# A nanobody against a DUF86 domain-containing protein

The target is a DUF86 domain-containing protein from Anaerolineae, possibly a single domain of it: MRSEAQYLIDMVEAADAVARFLDGIERDAFLQDELRQSAVIQKIGVIGEAAGKISPELRGRYPDVSWSKIVGMRNLLVHGYFSIKETIVWTTATQSVPQLRTRISKILVQEFGIKL

The starting binder is a 126-residue nanobody: EVQLVESGGGLVQPGGSLRLSCAASGRTDSINAMAWFRQAPGQEREFVAGINWLGDKILYADSVRGRFTNSRDNSKNTLYLQMNSLRAEDTAVYYCAAETGLWGGDDFDASDVDYWGQGTLVTVSS

Modelled complex:
């Protein structure tokens, strides 16, 4: 059985992958790069799936994290074969994901003593 | 950055009408949803009405359903709130709110708002 700590680690690792995929990449280049967009979207989906596995008890201790929105986003990405706006993906990947990474890493330390 | 500017507030008699506007500027192509919240003195901001871009979903608080109409301009950057049959309890500062990125659910919560306007005062009094 995958531990709750491992799901949080999965979120951090996926966030770090997003950062690597976008290292040195300008917004306009990202908007023209379907392969990179697909890679980033896949990692954002991992974040949403892992967030959905976190217990309600832990989520309740950290209400400043938008758990329901993060989980809901995963469903949108899975069923959104209609176009997803790449500008919205860019904003999520460059603003929301780094902020989430910072918060989840603090939870890992506080709840499990794990420092990434 | 997204900037939100509300307008249309004022003094109106009970039973009257007002139309609020919220103009969004800046990186508006990152906006996933927009909403109106309101705050009466001594109370927390409460949801009034919202529009989710991706789902084309329009949501209303029960207290305003049937009296208020939320809409957006098809040019995409202006949100409107038509307020009819106004009551004294509608007196509040009305705030425009925007959510950006893919952190999207079907509900609106003030803690999930990314950008707020400065607010416009609506006073319903005789």
């Amino acid at each position: 059985m995958r531990s709750e700590a491992q799901y949080l680690i999965d979120m951090v690792e996926a966030a770090d992958a997003v950062a690597r995929f976008l290292d040195g990449i300008e917004r306009d280049a990202f908007l023209q790069d379907e392969l990179r967009q697909s890679a980033v979207i896949q990692k954002i989906g991992v974040i949403g799936e892992a967030a959905g596995k976190i217990s309600p008890e832990l989520r309740g201790r950290y209400p400043d994290v938008s758990w329901s929105k993060i989980v809901g986003m995963r469903n949108l990405l899975v069923h959104g074969y209609f176009s997803i706006k790449e500008t919205i993906v860019w904003t999520t990947a460059t603003q929301s994901v780094p902020q989430l990474r910072t918060r989840i890493s603090k939870i890992l330390v506080q709840e499990f003593g794990i420092k990434l | 950055e997204v900037q939100l500017v509300e307008s249309g507030g004022g003094l109106v008699q009970p039973g009257g009408s007002l139309r609020l506007s919220c103009a969004a500027s800046g990186r508006t192509d990152s906006i996933n949803a927009m909403a109106w919240f309101r705050q009466a003195p001594g109370q927390e901001r409460e949801f009034v009405a919202g529009i989710n871009w991706l789902g084309d979903k329009i949501l209303y608080a029960d207290s305003v359903r049937g009296r208020f109409t939320n809409s957006r301009d098809n040019s995409k950057n202006t949100l409107y709130l038509q307020m009819n049959s106004l009551r004294a309890e509608d007196t509040a500062v009305y705030y425009c709110a925007a959510e950006t990125g893919l952190w999207g659910g079907d509900d609106f919560d003030a803690s999930d708002v990314d950008y707020w306007g400065q607010g416009t005062l609506v006073t319903v009094s005789s």

Residues are numbered sequentially along each chain, without an antibody numbering scheme. All structures and binding effects described here are computed, not measured.

The nanobody sits against a largely helical surface. In CDR3, Leu102 and Trp103 lie among target Ile70, Met73, Ile88 and Thr92, while Glu99 forms a salt bridge with target Lys69 and Asp112 hydrogen-bonds to target Ser66. CDR1 meets target Arg27, Thr87 and Thr91, and Leu54 of CDR2 rests on target Leu76. Each variant is built on and compared with the working design, the best so far.

## S30R/G104R

Ser30 in CDR1 lies against target Thr91, and Gly104 in CDR3 grazes target Lys69, Gly72 and Met73. With arginine at both positions, computed binding goes down and no reliable pose emerges. Crowding or repulsion near target Lys69 is possible, but neither substitution is tested alone.

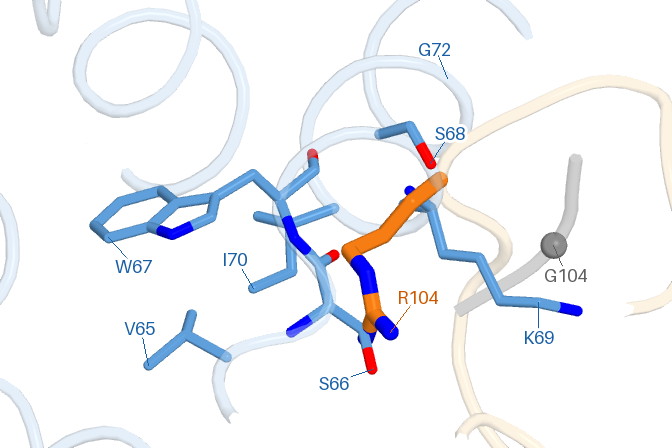
G104R laid onto the earlier pose near target Ser68, Lys69 and Gly72, with the old side chain gray, the new one orange and target residues blue. Dashes in these pictures mark polar contacts in a single prediction; the discussion ignores those that don't recur across predictions.

## L102S

Leu102 nestles among target Met73, Ile88, Val89 and Thr92, and makes a backbone hydrogen bond with Thr92. Serine here is predicted to bind more weakly, and the binder's placement becomes uncertain. A small polar side chain probably leaves this hydrophobic patch poorly covered.

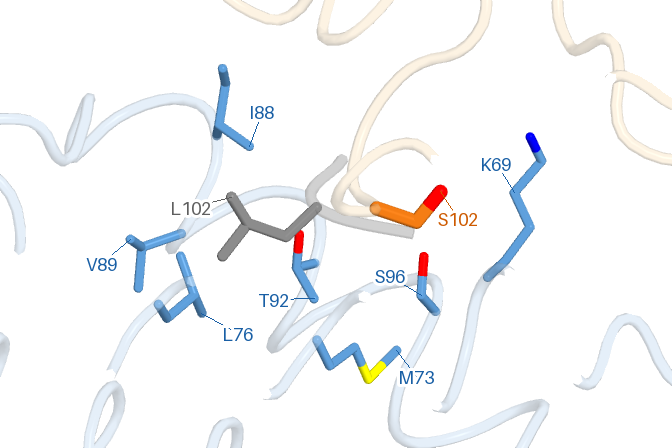
L102S with target Met73, Ile88, Val89 and Thr92.

## D29L

Asp29 in CDR1 forms a salt bridge with target Arg27 and meets target Thr87 through close contact and a backbone hydrogen bond. Leucine is disfavored by the calculation, which finds no dependable pose. The likely cost is the charge pair, which a hydrocarbon side chain cannot make.

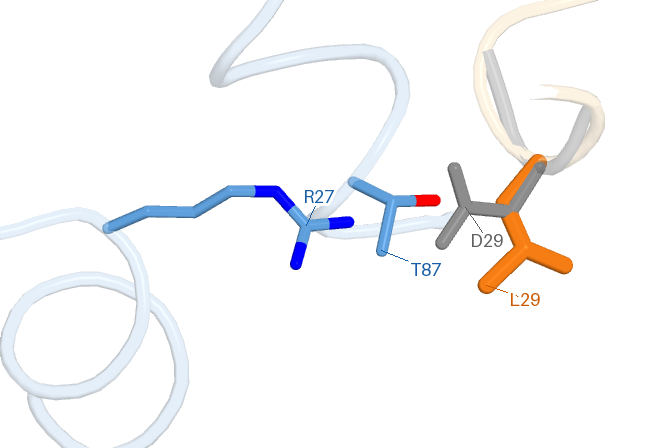
D29L laid onto the earlier pose beside target Arg27 and Thr87.

## G101Y/L102K

Gly101 brushes target Ile88, Thr91 and Thr92, next to the hydrophobic seat of Leu102. Substituting tyrosine and lysine is expected to reduce affinity, and the pose is unresolved. Burying a charge near target Met73 could be costly, as could fitting a ring where glycine was.

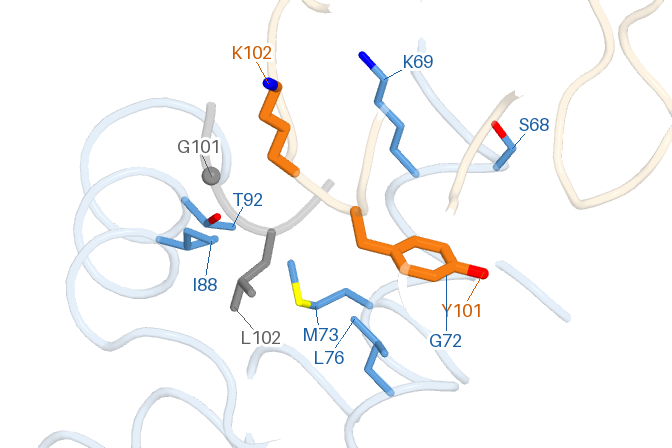
G101Y/L102K near target Met73, Ile88 and Thr92.

## L102I

Isoleucine, an isomer of leucine, takes over the position against target Met73, Ile88, Val89 and Thr92. Computed binding is essentially unchanged, so Leu102 stays. Ile102 keeps those contacts and the backbone hydrogen bond, and also reaches target Leu76. The site appears to care more about hydrophobic bulk than about branching.

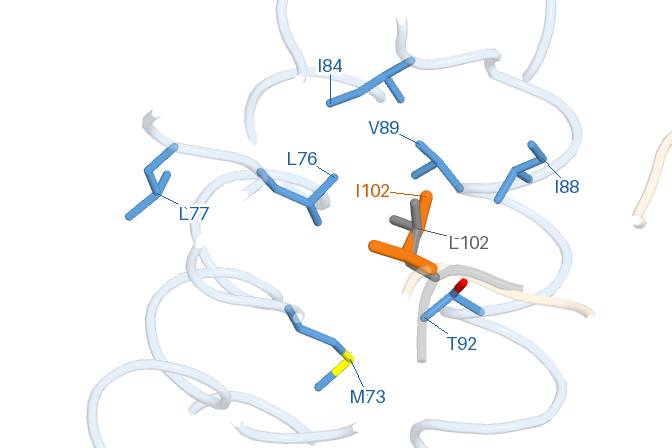
L102I among target Met73, Leu76, Ile88, Val89 and Thr92.

## W53Y/L102N/G104S

Trp53 in CDR2 only skims target Lys85, Leu102 covers the patch around target Met73, and Gly104 sits lightly at its edge. The triple variant is predicted to bind more weakly and has no trustworthy pose. A polar asparagine at 102 is a plausible cause, given the serine result, though the other substitutions may contribute.

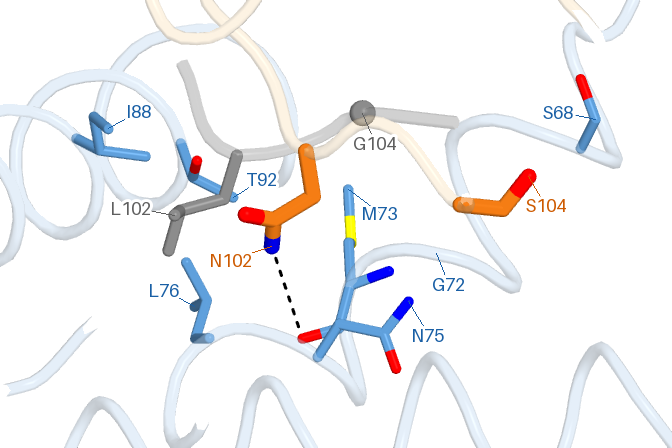
L102N and G104S near target Gly72, Met73, Leu76 and Ile88.

## W103V

Trp103 spreads across target Lys69, Ile70, Met73, Thr92, Ser96, Val97 and Leu100. Shrinking it to valine leaves predicted affinity about where it was, and the working design keeps tryptophan. Val103 retains just a glancing contact with target Lys69, while binder Asn32 now meets target Ile88. The large ring evidently contributes less than its footprint suggests.

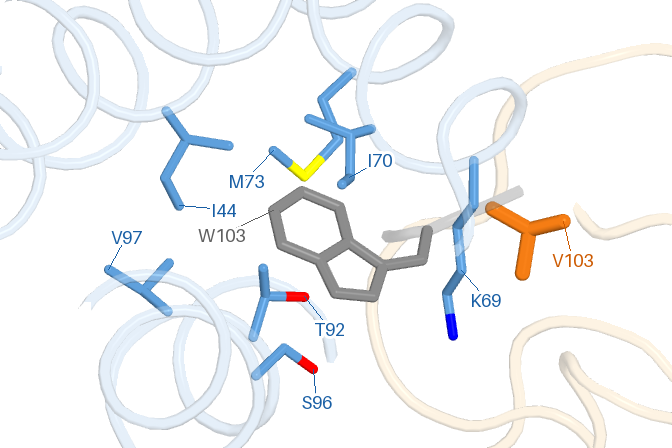
W103V with target Lys69, Ile70, Met73 and Thr92.

## G104T/D109R

Gly104 makes only faint contact around target Gly72, and Asp109, further along CDR3, has no steady partner. The pair of substitutions is favored by the calculation, and both enter the working design.

Thr104 lies against target Gly72, Met73 and Leu76. Arg109 hydrogen-bonds to target Ser66 and the backbone of target Pro63 and Val65, and binder Asp107 gains a hydrogen bond to target Ser68. Threonine may fill a shallow gap while arginine reaches exposed loop carbonyls, but their shares cannot be separated.

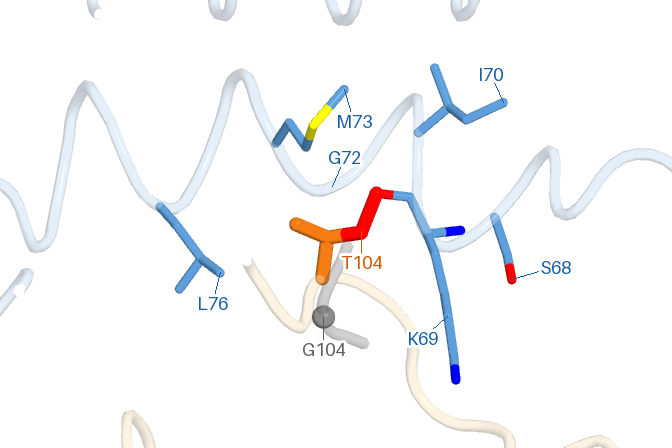
G104T beside target Lys69, Gly72, Met73 and Leu76.

## S30D/N32T

In CDR1, Ser30 rests on target Thr91 and Asn32 just reaches target Ile88. Aspartate and threonine make no appreciable difference to computed binding and are not carried forward. Both now contact target Ile88, and Asp30 hydrogen-bonds to target Thr91. Binder Thr104 loses its hold on target Leu76, which may offset these gains.

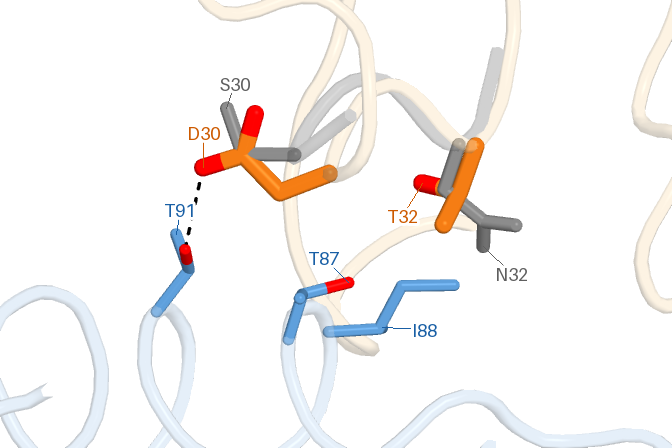
S30D/N32T with target Thr87, Ile88 and Thr91.

## W103P

In the working design's model, Trp103 leans mainly on target Lys69. Proline is expected to reduce affinity, and the complex has no well-defined pose. Since valine was tolerated earlier, a restricted backbone in this particular loop context seems a likelier cause than lost bulk.

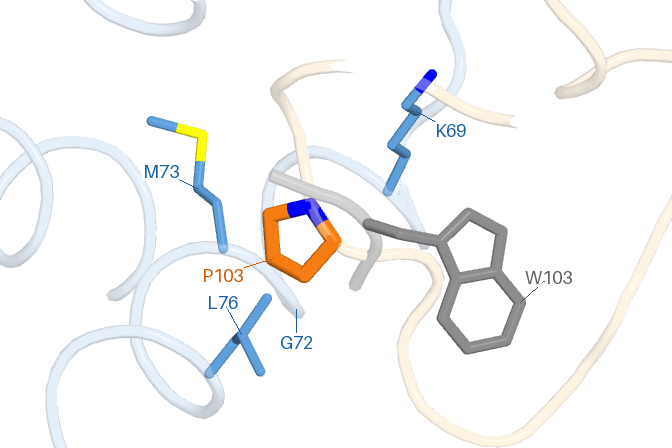
W103P near target Lys69, Gly72, Met73 and Leu76.

## D29T/T104D

Asp29 pairs with target Arg27, and Thr104 lies on target Gly72, Met73 and Leu76. With threonine at 29 and aspartate at 104, computed binding goes down sharply and no convincing pose remains. The variant removes a carboxylate from its partner and puts one beside a nonpolar surface; either could be costly.

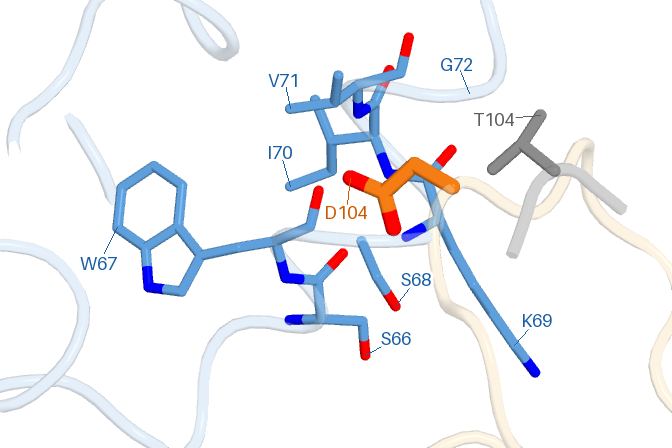
T104D laid onto the earlier pose near target Ser68, Lys69 and Gly72.

## T100V/S111R/V113I

Of these CDR3 residues, Thr100 grazes target Thr91, while Ser111 and Val113 make no lasting contact. The variant is predicted to bind more tightly and becomes the working design.

Val100 settles against target Thr91, where a methyl in place of a hydroxyl may fit better. Arg111 lies along target Pro63 and hydrogen-bonds to its backbone, giving that loop another arginine partner. Ile113 stays clear of the target. The predicted gain belongs to the set as a whole.

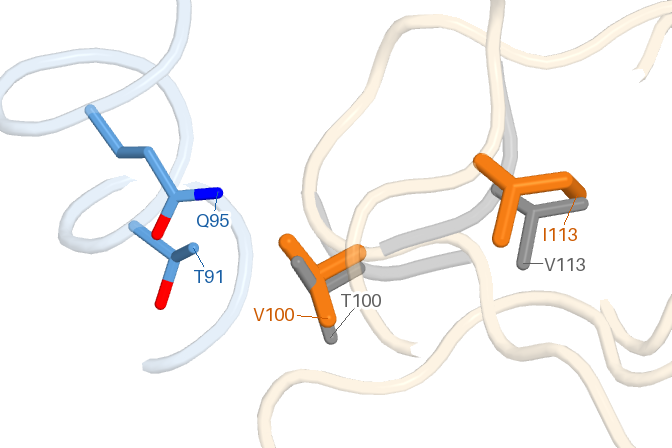
T100V and V113I with target Thr91 and Gln95.

## I31T/W103P

Ile31 in CDR1 has no regular target contact, and Trp103 now covers target Ile70, Met73, Thr92 and Ser96. The calculation disfavors this combination. Thr31 only brushes target Ile88, Pro103 holds no steady contact, and binder Asp107 loses a backbone hydrogen bond with target Lys69. Proline may again be shifting the loop without providing a replacement contact.

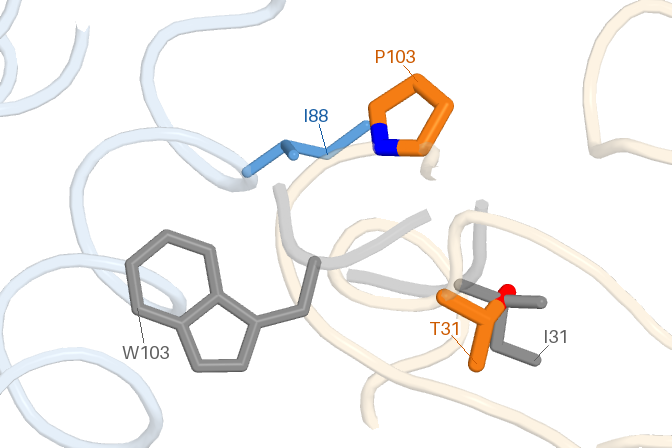
I31T/W103P with target Ile88, the old binder laid onto the new pose.

## G55R

Gly55 in CDR2 has no consistent contact with the target. Arginine here is expected to enhance affinity and is carried forward. Arg55 makes only a fleeting approach to target Gly72, and a salt bridge between binder Asp112 and target Lys69 drops out, so the contacts do not explain the result.

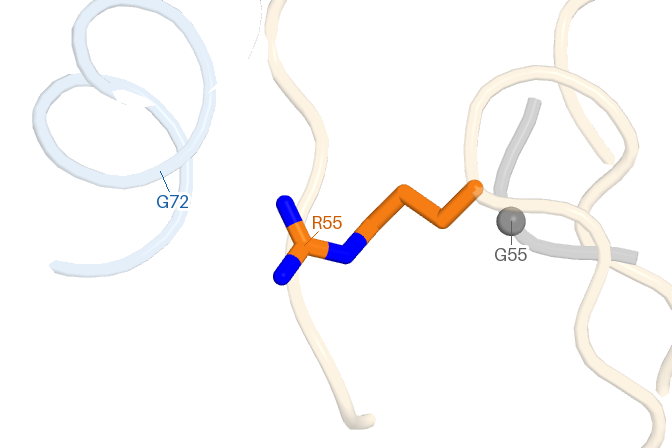
G55R near target Gly72.

## L54F/T104G/R111S

Leu54 rests on target Leu76, Thr104 shares a backbone-to-backbone hydrogen bond with target Lys69, and Arg111 lies against target Pro63. Enlarging the first and reverting the other two gives a variant predicted to bind much more weakly. Phe54 adds contact with target Ile88, but Gly104 only skims the helix and Ser111 no longer reaches the loop. These losses probably outweigh whatever the ring offers.

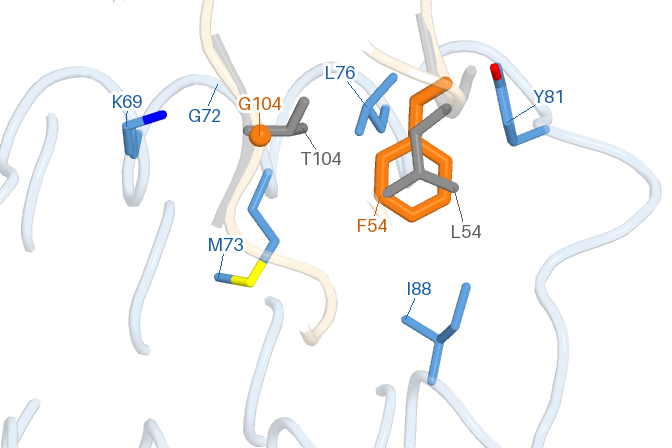
L54F and T104G with target Lys69, Met73, Leu76 and Ile88.

## N32T/W103P

Asn32 currently has no stable partner, and Trp103 spans target Lys69, Ile70, Met73, Thr92, Ser96 and Leu100. Computed binding goes up, and both substitutions join the working design.

Thr32 meets target Ile88, and Pro103 sits against target Lys69, Ile70 and Met73. Binder Ser30 gains hydrogen bonds to target Thr91 and the backbone of target Thr87, while Leu102 trades target Ile88 for Leu77. Proline was disfavored in both earlier settings, so its fit probably depends on context, perhaps on Thr32 or Arg55.

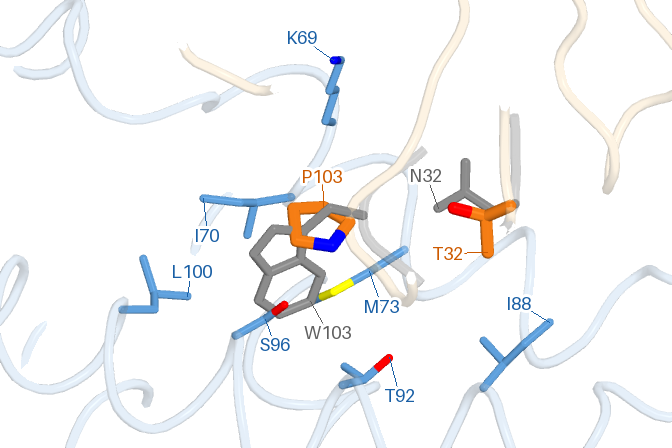
N32T/W103P with target Lys69, Ile70, Met73 and Ile88.

## F108Q/R109N

Phe108 makes no steady target contact, whereas Arg109 hydrogen-bonds to target Ser66 and the backbone of target Pro63 and Asp64. Glutamine and asparagine are strongly disfavored by the calculation. Neither engages the target, and binder Leu54 loses target Leu76. Asparagine is probably too short to replace arginine, although Phe108 might also support the shape of CDR3.

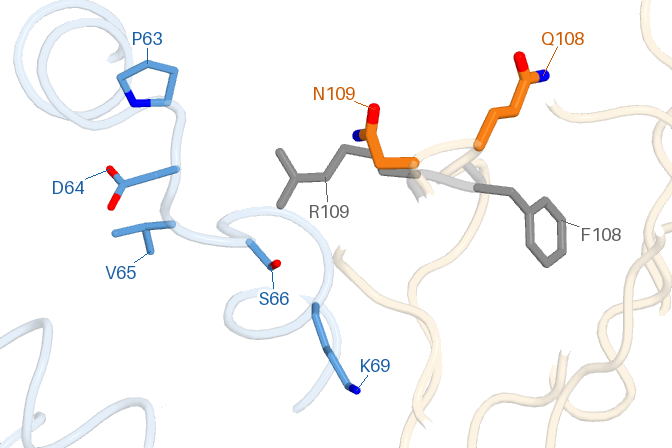
F108Q/R109N with target Pro63, Asp64, Val65 and Ser66.

## T104G/R111S

Thr104 now lightly touches target Lys69 and Leu76, and Arg111 hydrogen-bonds to the backbone of target Pro63 while lying against target Asp64. Reverting both is expected to reduce affinity greatly. Ser111 is out of contact, Gly104 merely grazes target Lys69, and binder Ser30 and Leu102 lose hydrogen bonds. The reversions thus suffice for a large predicted loss without L54F. The arginine's lost anchorage is a likely cause, but it is not isolated.

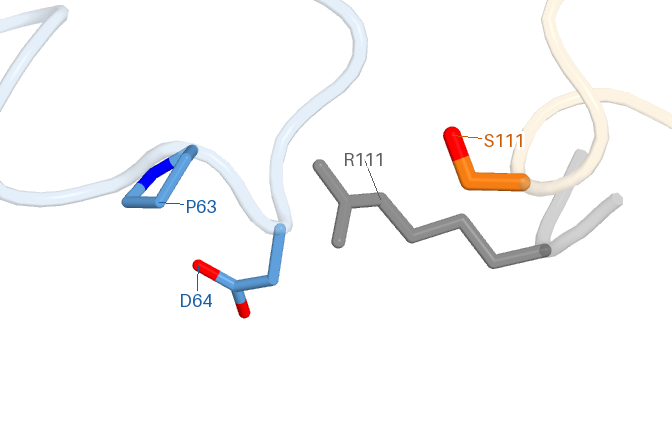
R111S beside target Pro63 and Asp64.

## The final design and what the target wants

The best design overall carries N32T/G55R/T100V/W103P/G104T/D109R/S111R/V113I: EVQLVESGGGLVQPGGSLRLSCAASGRTDSITAMAWFRQAPGQEREFVAGINWLRDKILYADSVRGRFTNSRDNSKNTLYLQMNSLRAEDTAVYYCAAEVGLPTGDDFRARDIDYWGQGTLVTVSS

It is predicted to bind far more tightly than the starting nanobody, and its interface is modelled with confidence.

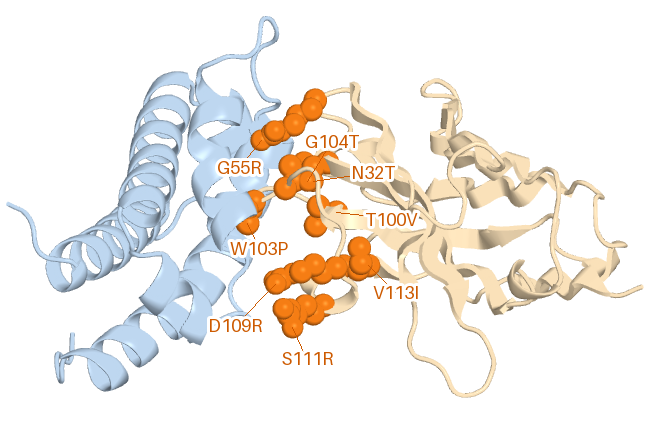
The final complex, with the target pale blue, the binder pale orange and side chains that differ from the start as orange spheres.

The predictions favor a hydrophobic center with polar anchors on either side. Binder position 102 suits leucine or isoleucine against target Met73 and Thr92. Around it, the favored combinations use compact side chains: Val100 on target Thr91, Thr32 on target Ile88 and threonine at 104, with Leu54 retained on target Leu76. Position 103 need not be large, but proline is favored there in only one setting.

On one side, the predictions favor arginines at binder positions 109 and 111, long enough to donate hydrogen bonds to the target loop from Pro63 to Ser66. On the other, they favor keeping binder Asp29 opposite target Arg27. Binder Glu99 and Asp112 pair with target Lys69 in the final model, though neither was varied, and Arg55 is favored without a clear structural reason.

The calculations argue against polar or charged residues at 102, removing the charge at 29 and shortening the arginines at 109 and 111. Variants with a charge at 104 or a return to glycine there are also disfavored, although that position was never changed alone.